Client: The target is a bacterial dTTP/UTP pyrophosphatase: MPPKPNLVLASASPRRQELLRLLQVEFEVLPSQIRETTKKNETPPELVQRLAQAKALWAQRMRPKSIIVGADTVVVCDDQILGKPHSALAARRMLNMLSGRNHEVLTGVCTLYEQHCEVDVSRTVVQFSPLSSREIKAYLNTAEPFDKAGAYAIQGFGSRFIERVDGCYFNVVGLPLSLLYQMLKKMGFPFNG

The starting minibinder is: GIEEWPGMSLDEFAEAQAPQAERMYNYFKAEGEMSEEEVKELVAKYIEGNFEDYLILKEEAAQ

In silico complex, binder last:
């Protein structure tokens, strides 16, 4: 019997780790150390796919016999990518931009095993209710926004701002589990059931 | 009277930010998802980002 390859998650994200555990698989966490830069004329779907692949390739150098999962997530509103806010003012500006509007969450996913590489993207539309200045101030005092793309978390206090999710919920959290599951199946990963 | 308000150094600015920095530190430590070093780096970046914004806004007001 051929040995089953180990699964490696090339991400430091605690949310992605918790999500991957929902698939009831064993895996190692190996955070990639790549420079996450943008490129001129690169669209958000191209960016997240390129970065997901780059993270997976980095981890593969360290684990050449494993199946590697790489991922990268951005929040997009009005054709602008909203990263993690590094100040209170940046977070307030992001939340004001999202207030009362739709935005997109895109996650690129890469599955990589030896010479086989699959890269895809999951896209979810999220609708925010209108936010008052008081609601934004209270949210910024919780610390929750400051390690999150777009300055919010769907699984926390920011959940109260979200009226609608059109697409994969797990994508909004950080790892589109249905897409990942299909990609791993295509690669021959042995799920039970 | 009231002395002029000189520009703050990063150290002076960080001292003024201490209550929020402590709230952030305690929040992310209590989550238990990041190492102590990772949490400290996150809080440091937050203070530095706020300081950068302070300097930009101060310069714009002077023009």
């Amino acid at each position: 019997m051929p040995p089953k390859p180990n699964l490696v998650l090339a991400s430091a994200s605690p949310r992605r780790q918790e999500l991957l555990r929902l698939l009831q698989v064993e895996f190692e966490v190996l955070p990639s150390q790549i420079r996450e830069t943008t490129k001129k004329n690169e669209t958000p779907p191209e960016l997240v796919q390129r970065l997901a692949q780059a993270k997976a390739l980095w981890a593969q150098r360290m684990r050449p016999k494993s199946i590697i999962v790489g991922a990268d997530t951005v929040v997009v509103c009005d054709d602008q990518i909203l990263g993690k806010p590094h100040s209170a003012l940046a977070a307030r500006r992001m939340l004001n931009m999202l207030s009362g509007r739709n935005h997109e969450v895109l996650t690129g996913v890469c599955t990589l095993y030896e010479q086989h590489c699959e890269v895809d993207v999951s896209r979810t539309v999220v609708q925010f209710s209108p936010l008052s200045s008081r609601e934004i101030k209270a949210y910024l005092n919780t610390a929750e926004p400051f390690d999150k793309a777009g300055a919010y978390a769907i699984q926390g206090f920011g959940s109260r701002f979200i009226e609608r999710v059109d697409g994969c919920y797990f994508n909004v959290v950080g790892l589109p589990l249905s897409l990942l599951y299909q990609m791993l199946k295509k690669m021959g990963f042995p799920f039970n059931g | 009277g009231i002395e002029e308000w000189p520009g703050m150094s990063l150290d002076e600015f960080a001292e003024a930010q201490a209550p929020q920095a402590e709230r952030m530190y305690n929040y992310f430590k209590a989550e238990g998802e990041m190492s102590e070093e990772e949490v400290k780096e996150l809080v440091a970046k937050y203070i530095e980002g706020n300081f950068e914004d302070y300097l930009i806004l101060k310069e714009e007001a002077a023009q």

How does it sit?

Consultant: Its second helix lays Met24, Tyr27 and Phe28 across the target's loop from Ala143 to Asp147, while Gln20 hydrogen-bonds to the backbone of target Leu140. From the third helix, Tyr46, Asn50 and Asp53 meet target residues Ser87 to Leu89. All structures and outcomes here are predictions rather than measurements, and real binding may differ.

Client: How does the mutant with R23V and Y46I do?

Consultant: It scores above the start and becomes the incumbent. In the third helix, Tyr46 rests against target Ser87, Ala88 and Phe146; the smaller Ile46 meets His86 and Phe146. Position 23, in the second helix, only grazes target Asn141 either way, and Gln20 loses its hydrogen bond. Neither swap can take the credit alone.

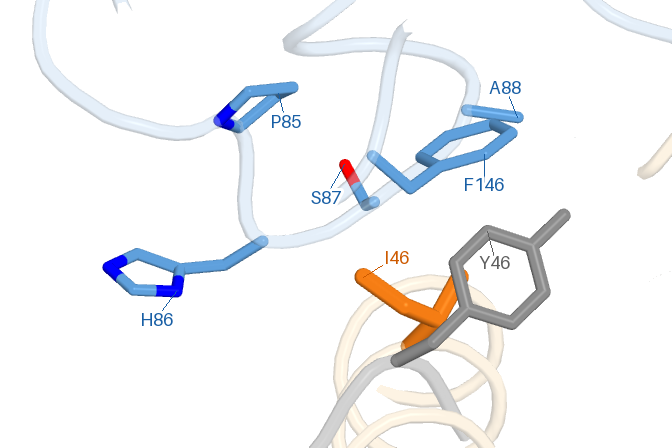
Y46I near target His86, Ser87, Ala88 and Phe146, with the old side chain gray, the new one orange and target residues blue. In every panel, a dashed line is a polar contact in that particular model; the discussion ignores those that don't recur across predictions.

Client: What about M24L with F28M?

Consultant: That scores far below the incumbent. Both original side chains lie against target Ala143 and Phe146, and Phe28 also reaches Asp147. The mutant has no reliable placement. Since both replacements are hydrophobic, shape probably matters here as well as greasiness.

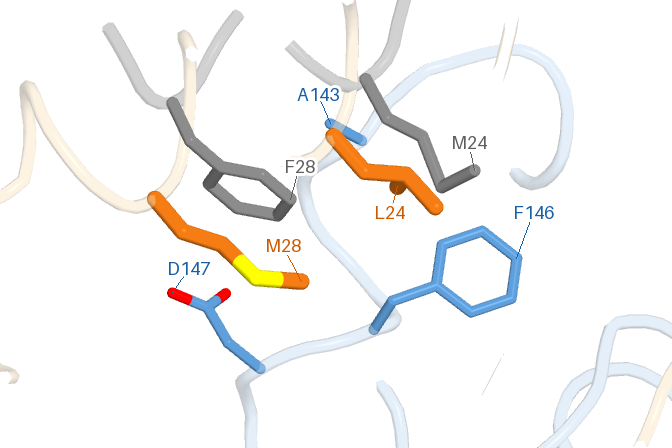
M24L and F28M beside target Ala143, Phe146 and Asp147.

Client: And Q20M, in the second helix?

Consultant: It scores about level with the incumbent and is not kept. Gln20 has no stable partner, whereas Met20 reaches target Asn141, Ala143 and Phe146. The added contact brings no clear benefit here.

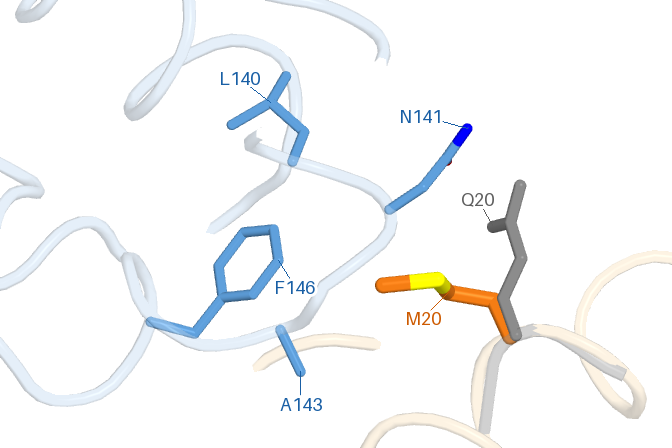
Q20M with target Leu140, Asn141, Ala143 and Phe146.

Client: What happens with Y27R and I46S?

Consultant: The pair scores far below the incumbent. Tyr27 lies on target Ala143 and Glu144, hydrogen-bonding to the latter, and Ile46 covers His86 and Phe146. The mutant cannot be placed with confidence. Arginine might seem to suit a glutamate, but lost nonpolar packing at either position could outweigh that.

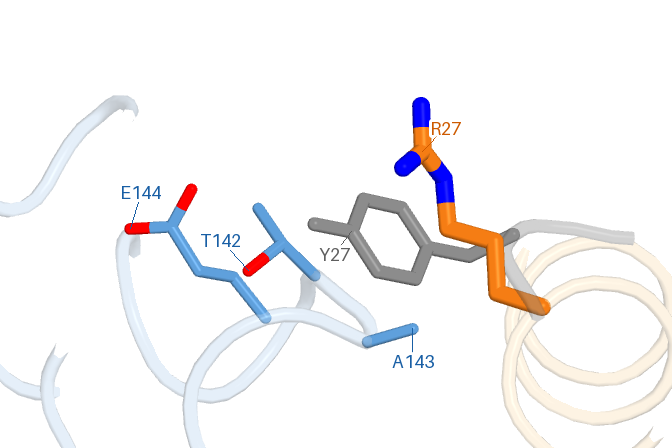
Y27R beside target Thr142, Ala143 and Glu144.

Client: How about I46Y with G49V?

Consultant: This mutant scores below the incumbent. Tyr46 keeps target Phe146 but exchanges His86 for Ser87. One helical turn along, Gly49 only brushes target His86 and Ser87, while Val49 presses against both. Crowding is plausible, though the swaps are not separated.

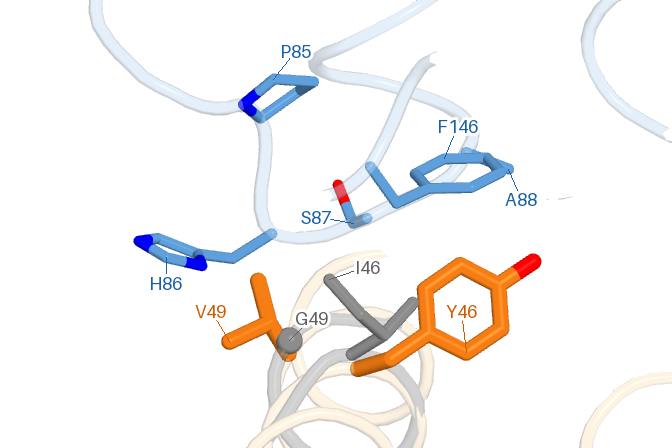
I46Y and G49V near target His86, Ser87 and Phe146.

Client: And I46Y with V39I instead?

Consultant: It scores roughly even, so the incumbent stays. Position 39, in the third helix, makes no lasting target contact with either residue, and Tyr46 returns to target Ser87, Ala88 and Phe146. Tyrosine thus seems tolerable, which points to Val49 as the previous mutant's likelier problem.

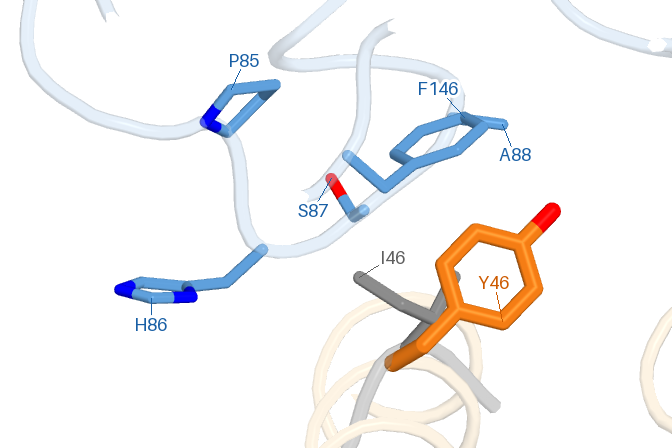
I46Y with target Ser87, Ala88 and Phe146.

Client: What do F28R and D53L do?

Consultant: Together they score far below the incumbent. Phe28 sits against target Ala143, Phe146 and Asp147, while Asp53 hydrogen-bonds to Ser87 and touches Leu89. No dependable pose emerges for the mutant. Arginine puts charge where a ring was, and leucine's side chain cannot hydrogen-bond; either could be responsible.

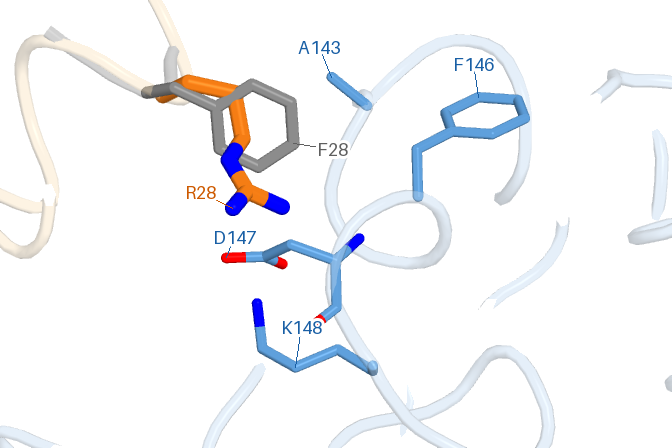
F28R laid onto the earlier design's pose, near target Ala143, Phe146, Asp147 and Lys148.

Client: What about V23M and Y27S?

Consultant: They score far below the incumbent. Met23 reaches target Thr142 and Ala143, where valine only skimmed Asn141. But Ser27 hardly reaches Ala143 and loses tyrosine's hold on Glu144. Met24 also leaves target Phe146, and Ile46 leaves His86, although Asp53 gains a hydrogen bond to Leu89's backbone. Removing the ring may unsettle the wider interface.

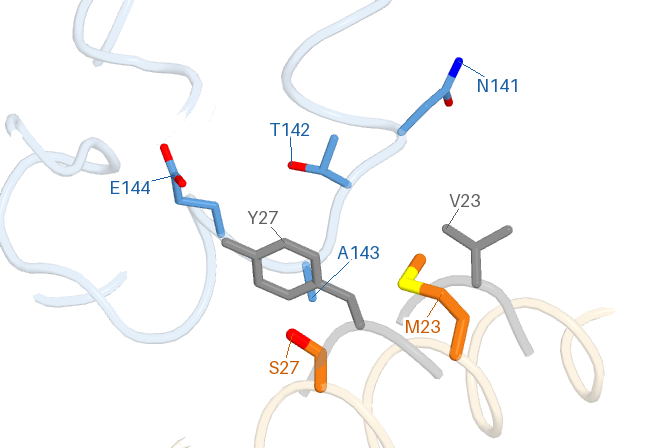
V23M and Y27S along target Asn141, Thr142, Ala143 and Glu144.

Client: How does K29M with E33A fare?

Consultant: It scores above the incumbent, and both swaps carry forward. In the binder's loop, Glu33 touches target Pro14 but sits near the likewise negative Asp147. Ala33 keeps the proline contact without that charge. Relieved repulsion is a reasonable inference, though Met29 in the second helix may contribute, even if, like lysine, it has no steady target partner.

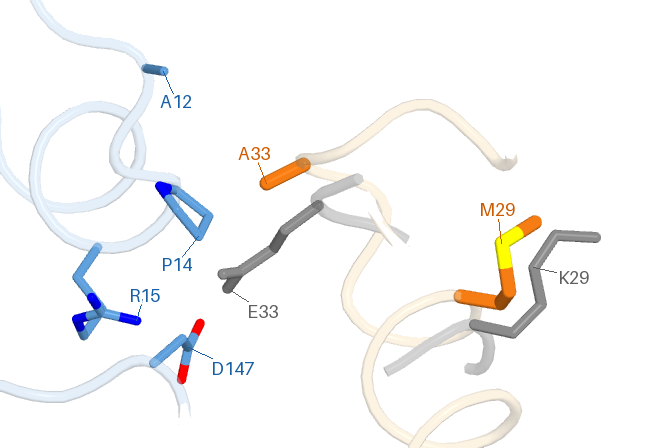
E33A and K29M, shown with target Pro14, Arg15 and Asp147.

Client: And I46W with G49T?

Consultant: That scores far below the new incumbent. Trp46 retains target Phe146 but loses His86, while Thr49 leans on His86 and Ser87, which glycine scarcely touched. Added bulk may shift the binder: Gln20 now engages target Leu140 and Asn141, and Val23 meets Thr142.

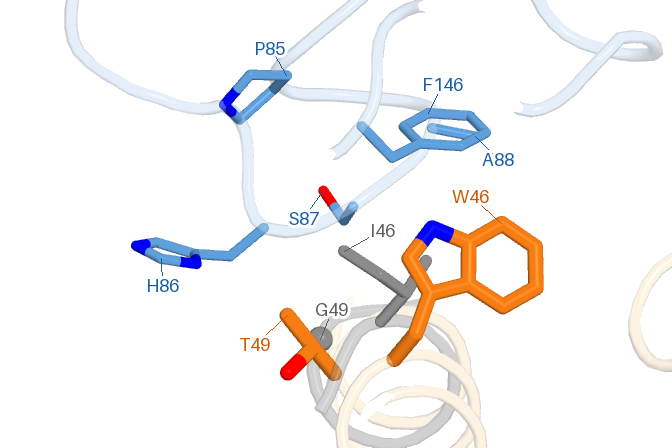
I46W and G49T beside target His86, Ser87 and Phe146.

Client: What about A33V and I46L?

Consultant: The mutant scores below the incumbent. Val33 touches target Pro14 as alanine does, and Leu46 keeps isoleucine's partners, His86 and Phe146. The contacts do not explain the drop.

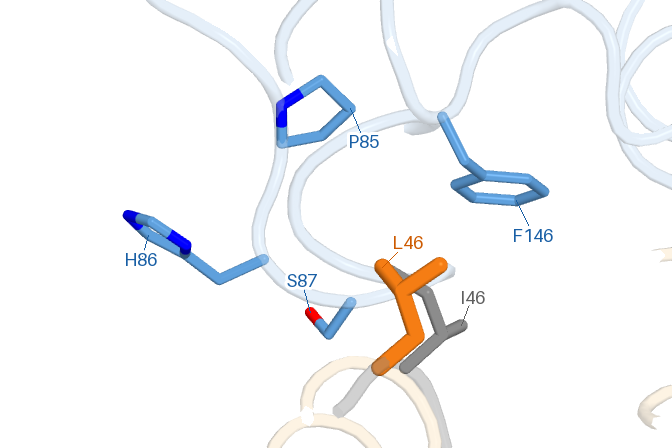
I46L near target His86 and Phe146.

Client: What comes of F28L with E31K?

Consultant: It scores far below the incumbent. In the second helix, Glu31 sits near target Asp147 but also forms a salt bridge with Lys148, so reversing its charge may trade one repulsion for another. Leu28 meanwhile lacks the ring that lies on target Ala143, Phe146 and Asp147. The mutant's placement is too uncertain to describe new contacts.

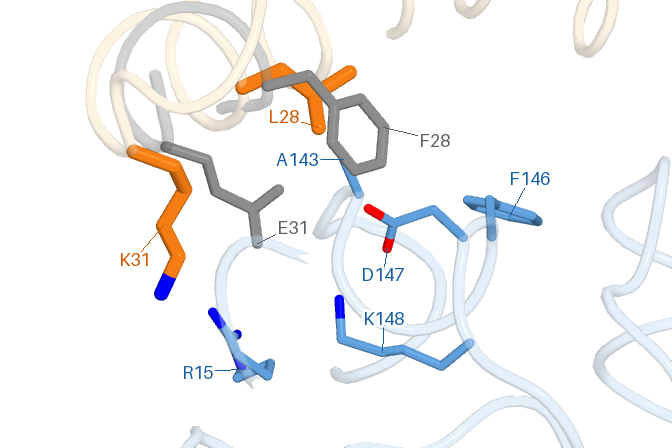
F28L and E31K with target Arg15, Phe146, Asp147 and Lys148.

Client: And G49L alone?

Consultant: That swap scores far below the incumbent. Leu49 rests on target His86, which glycine only brushes. Phe28 loses target Phe146, although Gln20 and Tyr27 gain hydrogen bonds to Leu140 and Lys148, respectively. With the valine and threonine mutants, this suggests that glycine leaves room for the helix to seat closely.

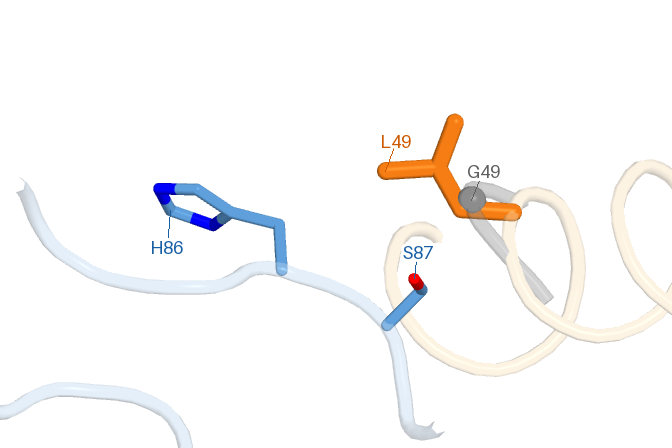
G49L beside target His86 and Ser87.

Client: How about Y27T with I46L?

Consultant: This pair scores far below the incumbent. Tyr27 covers target Ala143 and Glu144, and Ile46 meets His86 and Phe146; their replacements have no trustworthy pose. Threonine is probably too short to stand in for the ring, but Leu46 may share the blame.

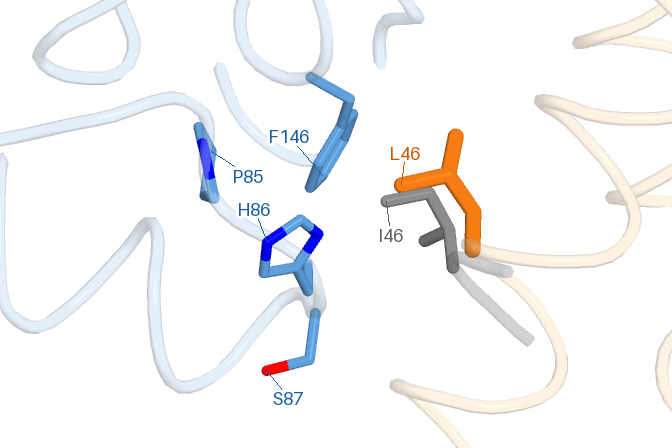
I46L with target Pro85, His86, Ser87 and Phe146.

Client: What does L42K do, in the third helix?

Consultant: It scores far below the incumbent. Leu42 only skims target Phe146 and Asp147. Lys42 hydrogen-bonds to the backbone of Phe146 and lies against Asp147, yet the binder's Phe28 loses its contact with Phe146. The new polar contact seems to come at the cost of more useful aromatic packing.

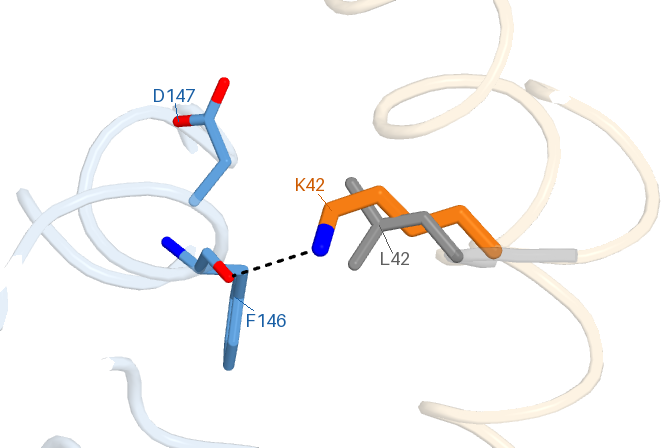
L42K beside target Phe146 and Asp147.

Client: And Q20M on the present incumbent?

Consultant: Here it scores above the incumbent and is kept. Met20 again replaces an unengaged glutamine and reaches target Asn141, Ala143 and Phe146. This time Ile2, in the binder's first helix, also settles on target Ala88, Leu89 and Arg92, while Asn50 leaves Ser87. Since methionine's own contacts match the earlier mutant's, the benefit seems to depend on the rest of the binder.

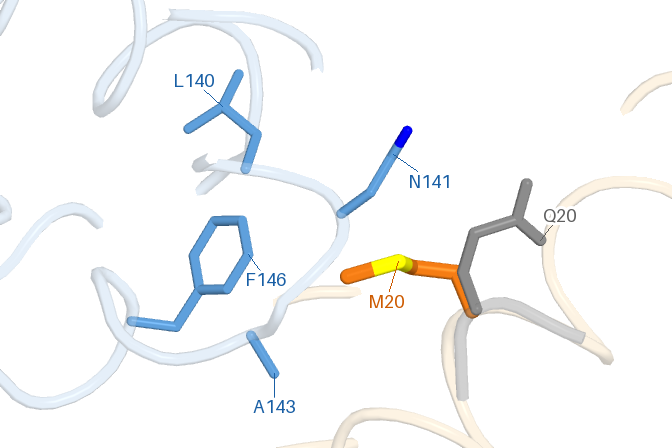
Q20M near target Asn141, Ala143 and Phe146.

Client: Which design comes out best overall?

Consultant: The one carrying Q20M, R23V, K29M, E33A and Y46I, which scores far above the start and has a confidently predicted interface: GIEEWPGMSLDEFAEAQAPMAEVMYNYFMAEGAMSEEEVKELVAKIIEGNFEDYLILKEEAAQ

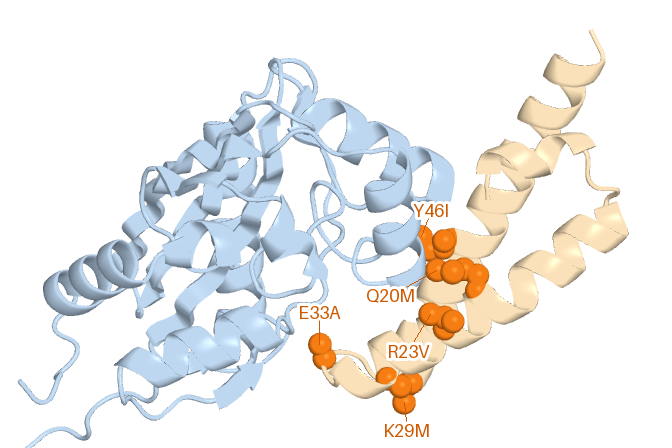
The final complex, with the target pale blue, the binder pale orange and side chains that differ from the start as orange spheres.

Client: So what does this target want from a binder?

Consultant: The predictions favor a nonpolar face around target Ala143 and Phe146: flexible methionines at binder positions 20 and 24, aromatic rings at 27 and 28, and isoleucine at 46, where tyrosine appears tolerable. The evidence for 24, 27, 28 and 46 comes only from paired swaps.

Around that face, the best model has Glu31 forming salt bridges with target Arg15 and Lys148, Asn50 hydrogen-bonding to the backbone of target Ala88, and Asp53 to Ser87. The binder's Ile2 and Leu57 cover target Leu89, and its Glu3 pairs with target Arg92.

The predictions also favor glycine at 49, leucine over lysine at 42, and probably a small, uncharged residue at 33. They disfavor bulk at 49, removal of either aromatic ring, and new contacts that pull Phe28 away from target Phe146.